# Shaping a nanobody against a putative quinol monooxygenase

The target was a putative quinol monooxygenase from Bacteroidota, or possibly one domain of it. Its site combined a helical surface with neighbouring beta strands.

Target sequence: MNINLTAIIKSTEGNSDAMKALLLELLADSRKESACIQYDLHQDRENRNVFLFHEIWENQEGLDLHNSQPHIARFVSESVHIIDGPVIIHNTEKLA

Starting nanobody: QVQLVETGGGLVQPGGSLRLSCAASGFTFSKRNMGWARQVPGKGLEWVSYISSNGIIDYQDSVKGRFTISRDNAKSTVYLQMNSLKPEDTAVYYCATWYYDYSSGEFKPSWGQGTQVTVSS

Backbone model:
């Protein structure tokens, strides 16, 4: 059963361009994972500090492996001074 | 509550070795990804190495072949063996862990207080 996630990341004031660059690197590496079906990045039009990933993973094992990847560790380390709060993740049911 | 305590830092000459330890408590260590980052003076925090709960290990290119990360789940401890140290390795080294908190819906890392490593002749 596919896993559908929406992850919300906020940058601190003045750091949206730096966050965008980090998230694009994370996207490129995440898309190379065999279990990754979808990994799309969106930026809110009004609040430029708000970013959303829309993700689809083949199964829980694939998602668990994703959270173990080097590119996640890099993101965690390199975003520490520009992230505003925790990443919020919604594990969703696709309705349509 | 998550606690991470780094030890093993100090002053060492170029070419020397140090072993950092990070004692962890307040969570199920064997299920958590662990890593090391460093704060180099005048630069941002940079990733150094990580070891996943599933045994995946990786290193930043600048330390590959010189640093070795390991973990001891029975002691809830992660280690960083640093060999062939260079002046550019001078930094405060932080232990970290991250996980998804299903009950809160948050992905939030936790950090230790850091240990100073100084490589100087």
């Amino acid at each position: 059963m596919n896993i559908n996630l929406t992850a919300i990341i906020k940058s601190t004031e003045g750091n949206s361009d730096a966050m965008k660059a980090l998230l694009l690197e994370l996207l490129a590496d995440s898309r190379k994972e065999s279990a990754c079906i979808q990994y799309d990045l969106h930026q809110d039009r009004e609040n430029r500090n708000v970013f959303l990933f829309h993700e689809i993973w083949e199964n829980q094992e694939g998602l668990d492996l994703h959270n173990s990847q080097p590119h996640i560790a890099r993101f965690v380390s390199e975003s520490v001074h520009i992230i505003d709060g925790p990443v919020i993740i919604h594990n969703t049911e696709k309705l349509a | 509550q998550v606690q991470l305590v780094e030890t093993g830092g100090g002053l060492v000459q170029p070419g020397g070795s140090l072993r950092l330890s990070c004692a962890a408590s307040g969570f199920t260590f064997s299920k958590r990804n662990m890593g090391w980052a460093r704060q180099v003076p005048g630069k941002g925090l940079e990733w150094v190495s990580y070891i996943s709960s599933n045994g995946i290990i990786d290193y930043q290119d600048s330390v590959k072949g010189r640093f070795t990360i390991s973990r001891d789940n029975a002691k809830s401890t992660v280690y960083l063996q640093m060999n062939s140290l260079k002046p550019e390795d001078t930094a405060v080294y932080y232990c970290a862990t991250w996980y998804y908190d299903y009950s809160s819906g948050e992905f939030k890392p936790s950090w230790g207080q850091g240990t100073q490593v100084t490589v100087s002749s």

All structures and binding outcomes here were computed predictions, not measurements. Residues are numbered sequentially along each chain, not by an antibody scheme. Each round mutated the parent, meaning the best nanobody so far.

## CDR2 and CDR3 across the site

In round 1, the Tyr50Lys/Asp58Gln/Tyr100Ile variant's predicted affinity sank far below the parent's. Binder Tyr50 and Tyr100 had hydrogen-bonded to the backbones of target Ser68 and Ile89, respectively, while binder Asp58 lay against target Pro70. The variant could not be placed reliably, so the loss of the tyrosines was only a plausible cause.

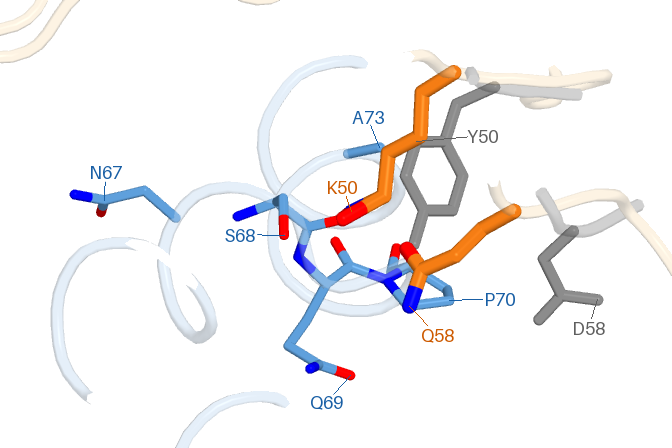
Tyr50Lys/Asp58Gln near target Ser68 and Pro70, with old side chains gray, new ones orange and target residues blue. Here and below, any dashes link polar atoms that lie close in one sampled model; only those that persist from model to model count as bonds in the text.

In round 2 of our computational screen, Ser52Leu/Asp58Phe/Pro109Asp was predicted to weaken binding greatly. The original side chains had touched target Ser68, Pro70 and Val76, respectively. No dependable complex emerged, although putting a charged aspartate against valine may have been costly.

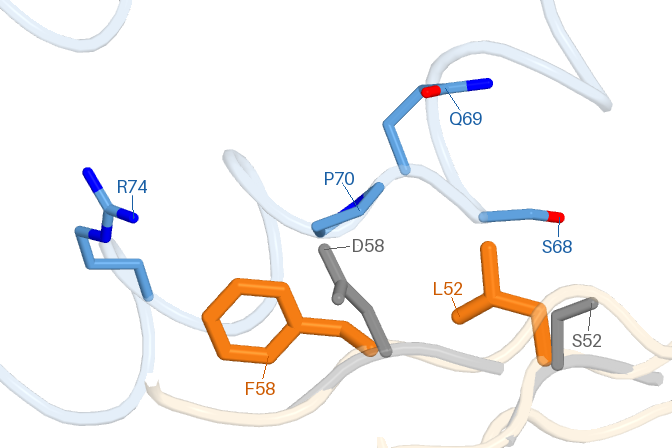
Ser52Leu/Asp58Phe overlaid on the parent's pose, near target Ser68 and Pro70.

Against the parent, round 3's Asp58Arg/Phe107Glu/Pro109Ala variant lost heavily on predicted affinity. Binder Phe107 and Pro109 had both rested on target Val76, and the phenylalanine's backbone had bonded to that of target Val87. The new arrangement was uncertain, but glutamate seemed ill suited to this hydrophobic patch, since burying a charge strips away its water.

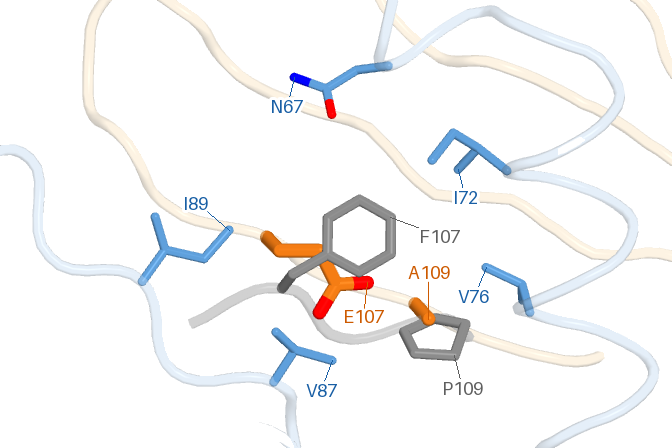
Phe107Glu/Pro109Ala overlaid on the parent's pose, near target Val76 and Val87.

In silico, round 4's Tyr102Trp/Pro109Val was expected to raise affinity, and it became the parent. Binder Tyr102 had only grazed target Asn91, whereas tryptophan reached target Leu5, Leu63, Ile89 and Asn91. Binder Val109 kept the contact with target Val76, though binder Trp111 lost target Ser77. The larger ring's hydrophobic coverage offered a likely explanation, but neither mutation was tested alone.

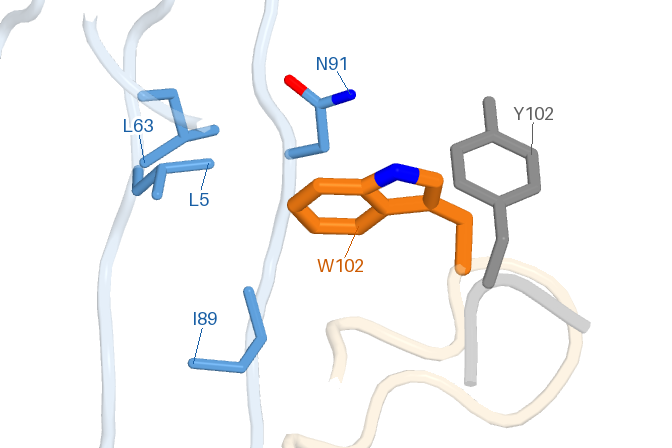
Tyr102Trp beside target Leu5, Leu63, Ile89 and Asn91.

## Around target Ser68 and Ile89

In round 5, the Tyr50Phe/Glu106Ile variant's modelled affinity rose above the parent's, and both mutations were kept. Without its hydroxyl, binder residue 50 lost the bond to target Ser68's backbone and the contact with Ala73, yet still covered target Ser68, Gln69 and Pro70. Binder Ile106 met target Pro86 as glutamate had, perhaps suiting that nonpolar ring better. A design could thus give up a hydrogen bond and still improve.

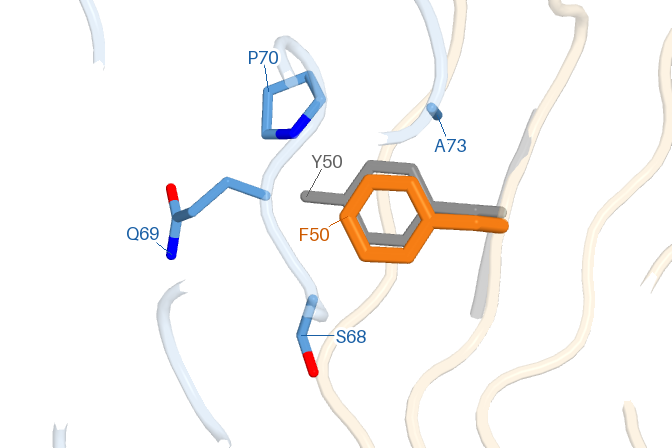
Tyr50Phe beside target Ser68, Gln69, Pro70 and Ala73.

Our screen predicted that round 6's Asn33His/Phe50Tyr would weaken binding sharply. Tyrosine regained its earlier contacts, but binder His33 lacked asparagine's hydrogen bonds to target Ser68 and the Asn67 backbone. Farther away, binder Trp102 lost target Leu5, Leu63 and Ile89, suggesting that the changes had disturbed the wider fit.

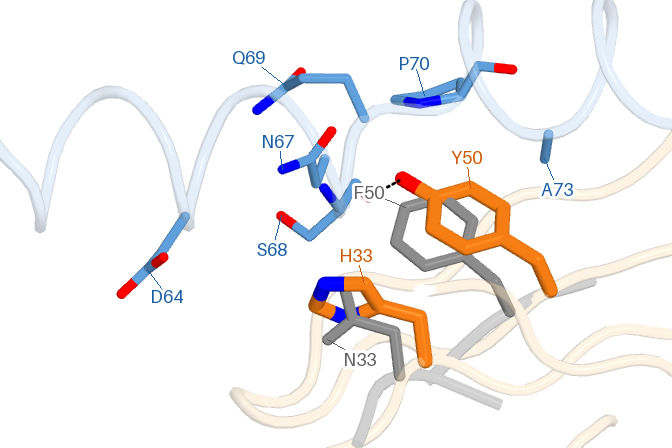
Asn33His/Phe50Tyr near target Asn67, Ser68 and Pro70.

Compared with the parent, round 7's Tyr100Ile/Trp102Asn/Gly105Trp variant lost by a wide margin on computed affinity. Binder Tyr100 and Trp102 had both covered target Leu5, Leu63 and Ile89. Isoleucine touched only target Asn67, and asparagine found no lasting partner. Binder Trp105 kept the backbone bond to target Ile89 and added contact with that residue and Asn91, apparently too little to compensate.

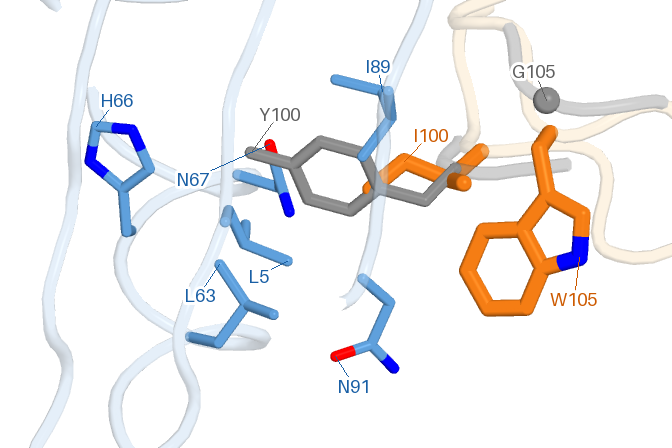
Tyr100Ile/Gly105Trp near target Leu63, Asn67, Ile89 and Asn91.

In silico, round 8's Phe50Leu/Ile56Arg/Tyr99Gly was expected to raise affinity greatly, and all three mutations were carried forward. Binder Ile56 had scarcely reached the target, but the longer arginine lay along target Leu65 and hydrogen-bonded to Ser68's backbone and side chain. Binder Leu50 retained target Ser68 and Pro70. Binder Gly99 made no steady contact, while neighbouring Tyr100 gained a hydrogen bond to target Asn67.

Arginine's reach and a more flexible loop may both have helped. The gain came despite binder Asn33 losing its bond to target Ser68, and binder Trp102 losing target Leu63.

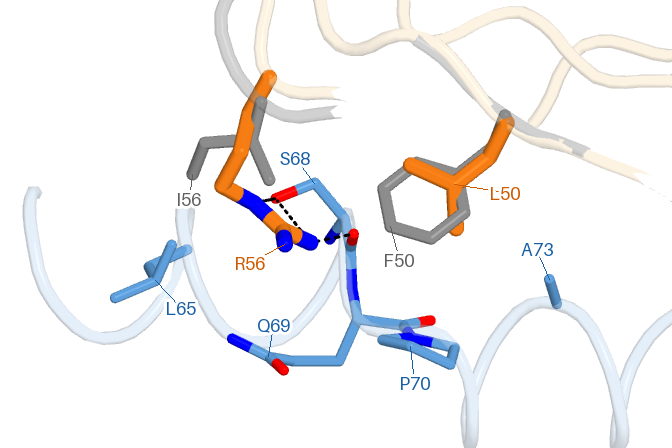
Phe50Leu/Ile56Arg beside target Leu65, Ser68 and Pro70.

## The surfaces at target Pro70 and Val76

In round 9, the Leu50Lys/Val109Tyr variant's predicted affinity fell far below the parent's. Binder Leu50 had touched target Ser68 and Pro70, and binder Val109 had met target Val76. A buried charge or an oversized ring might have interfered, but there was no trustworthy structure to distinguish these possibilities.

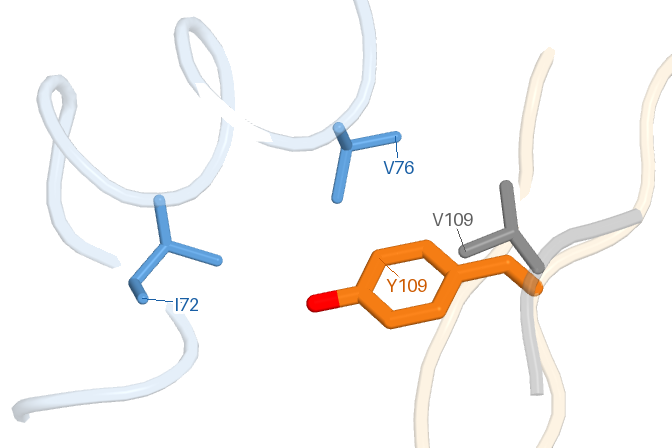
Val109Tyr overlaid on the parent's pose, near target Ile72 and Val76.

In round 10 of the screen, Leu50Ile/Phe107Glu was predicted to weaken binding severely. The parent's Phe107 had nestled against target Val76, Val87 and Ile89, while the variant had no reliable placement. This echoed round 3 and again pointed to charge on a greasy surface, although isoleucine's different branching could also have mattered.

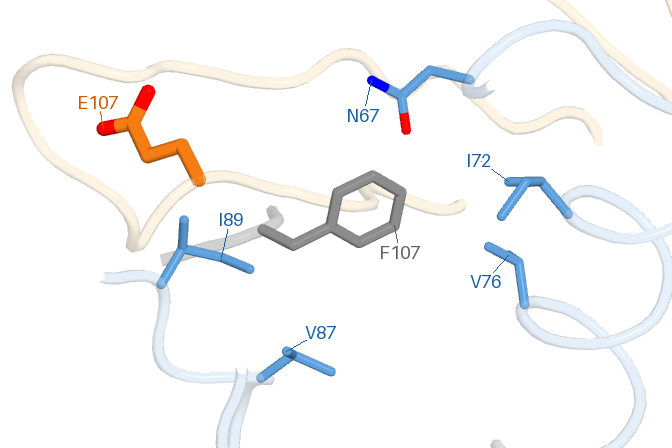
Phe107Glu overlaid on the parent's pose, near target Val76, Val87 and Ile89.

Against the parent, round 11's Asp58Glu/Phe107Pro variant lost badly on modelled affinity. Its contacts could not be established. Glutamate preserved the charge beside target Pro70, but proline lacked both the aromatic ring and a backbone NH, so it may have disrupted hydrophobic contact and the pairing with target Val87.

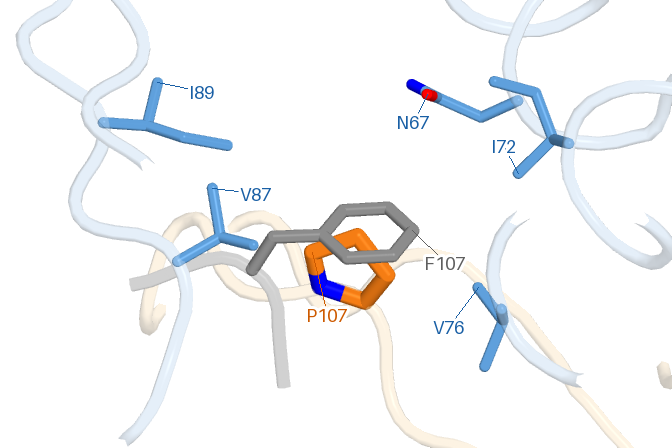
Phe107Pro near target Val76, Val87 and Ile89.

In silico, round 12's Leu50Tyr/Arg56Ile/Phe107Trp was expected to lower affinity steeply. Binder Trp107 kept phenylalanine's contacts, reached target Phe75 and bonded to target Asn67, while binder Tyr50 bonded to target Ser68's backbone. However, arginine's hydrogen bonds vanished, binder Tyr100 lost its bond to target Asn67, and binder Trp47 and Asp58 left target Pro70. These losses may have outweighed the gains, leaving tryptophan's own effect unknown.

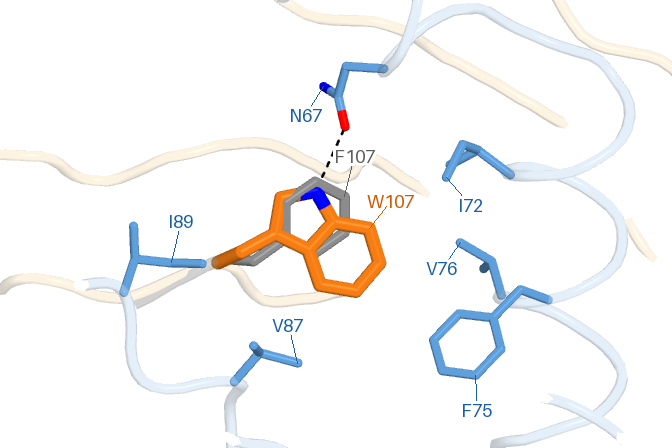
Phe107Trp among target Asn67, Phe75, Val76, Val87 and Ile89.

In round 13, the Trp98Leu/Val109Phe variant's computed affinity dropped far below the parent's. Binder Trp98 had bonded to target Asn67's backbone and covered target Ile72, Ala73 and Val76. Leucine, smaller and without a side-chain donor, retained only target Val76, which binder Phe109 also touched. Binder Tyr100 also lost target Leu63 and Asn67. Removing tryptophan seemed the likelier cause, though crowding by phenylalanine remained possible.

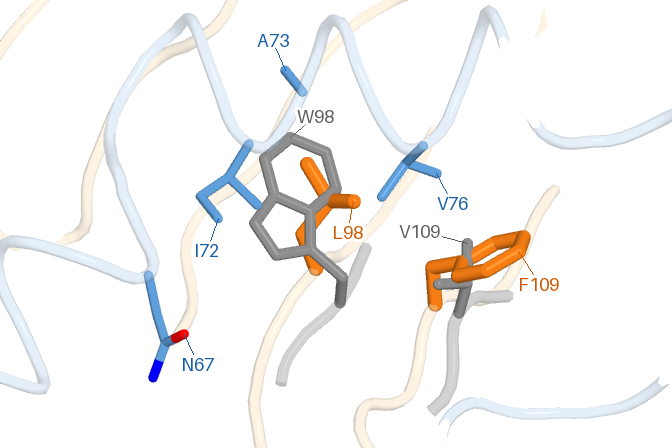
Trp98Leu/Val109Phe beside target Asn67, Ile72, Ala73 and Val76.

## Beside target Asn67, Ser68 and Pro86

Our screen predicted that round 14's Ser52Asp/Ile106Leu would leave binding about unchanged, so the parent stayed. Binder Asp52 turned a glancing contact with target Ser68 into a hydrogen bond, binder Leu106 reached target Ile88 as well as Pro86, and binder Trp102 regained target Leu63. These added contacts did not explain the tie.

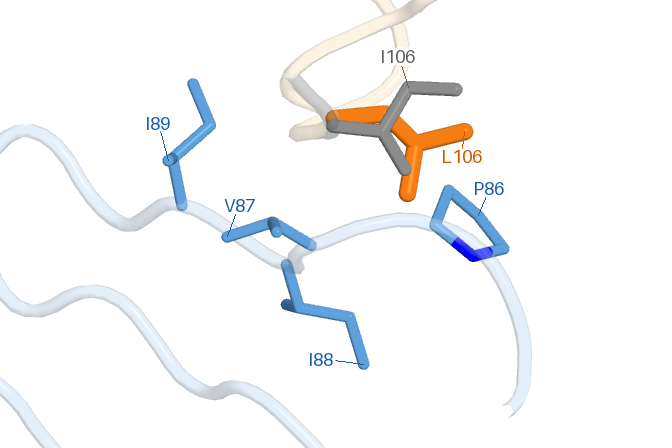
Ile106Leu beside target Pro86 and Ile88.

Against the parent, round 15's Asn33Leu/Leu50Gln/Gly105Leu variant lost on predicted affinity. Binder Leu33 could not keep asparagine's bond to target Asn67's backbone. Binder Gln50 bonded to target Ser68's backbone but gave up leucine's close fit there and at Pro70, and binder Arg56 slipped off target Leu65. Binder Leu105 merely preserved the backbone bond to target Ile89, so the cost probably arose on the helical side.

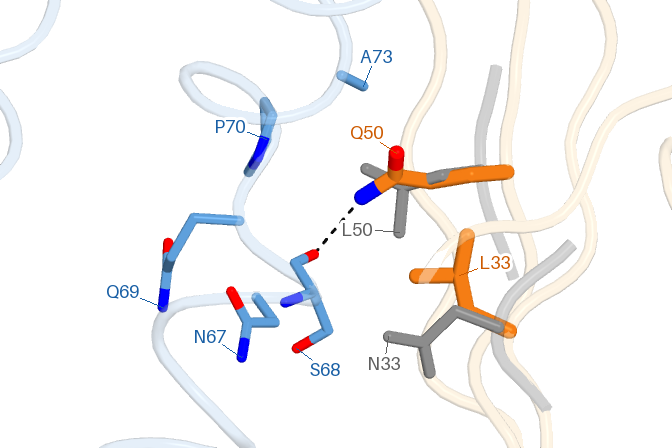
Asn33Leu/Leu50Gln near target Asn67, Ser68 and Pro70.

In silico, round 16's Asn33Asp/Ser52Ile was not expected to alter affinity appreciably, and it was not kept. Binder Asp33 lost the bond to target Asn67's backbone, while binder Ile52 settled against target Ser68. Among other shifts, binder Gln39 gained a hydrogen bond to target His81. Gains and losses may have cancelled, suggesting that asparagine's bond was not indispensable.

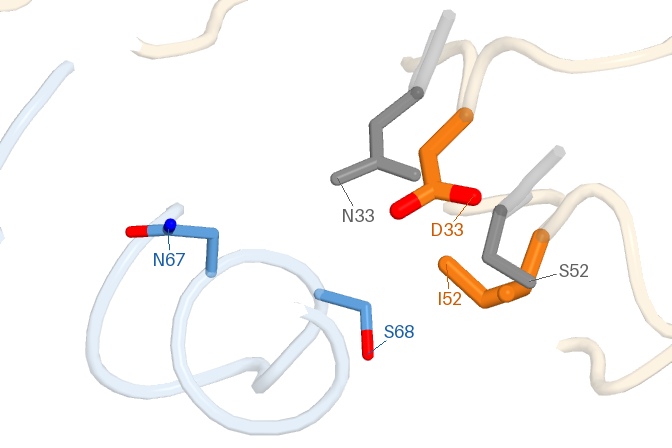
Asn33Asp/Ser52Ile beside target Asn67 and Ser68.

## The whole interface

The best design came from round 8. It carried Tyr50Leu/Ile56Arg/Tyr99Gly/Tyr102Trp/Glu106Ile/Pro109Val and was predicted to bind far better than the starting nanobody.

Final sequence: QVQLVETGGGLVQPGGSLRLSCAASGFTFSKRNMGWARQVPGKGLEWVSLISSNGRIDYQDSVKGRFTISRDNAKSTVYLQMNSLKPEDTAVYYCATWGYDWSSGIFKVSWGQGTQVTVSS

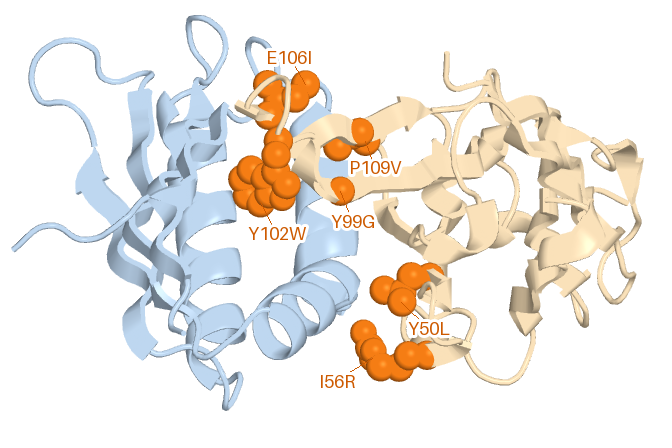
The final complex, with the target pale blue, the binder pale orange and side chains that differ from the start as orange spheres.

The predictions favored an aromatic CDR3 over the target's hydrophobic surfaces: binder Trp98 on target Ile72, Ala73 and Val76, binder Tyr100 and Trp102 around target Ile89, and binder Phe107 between helix and strand. Backbone bonds from binder residues 105 and 107 secured that strand, with aliphatic side chains nearby at 106 and 109. Framework Leu45, Trp47 and Trp111 also met the helical surface but were never varied. Around target Ser68, the preferred combination paired a nonpolar leucine at binder position 50 with arginine, a long hydrogen-bond donor, at 56.

The predictions disfavored variants with charge at binder positions 50, 107 or 109, proline at 107, aromatic rings at 109, or smaller replacements for the aromatics at 98, 100 and 102. Because mutations always came in groups, each of these preferences remained an inference.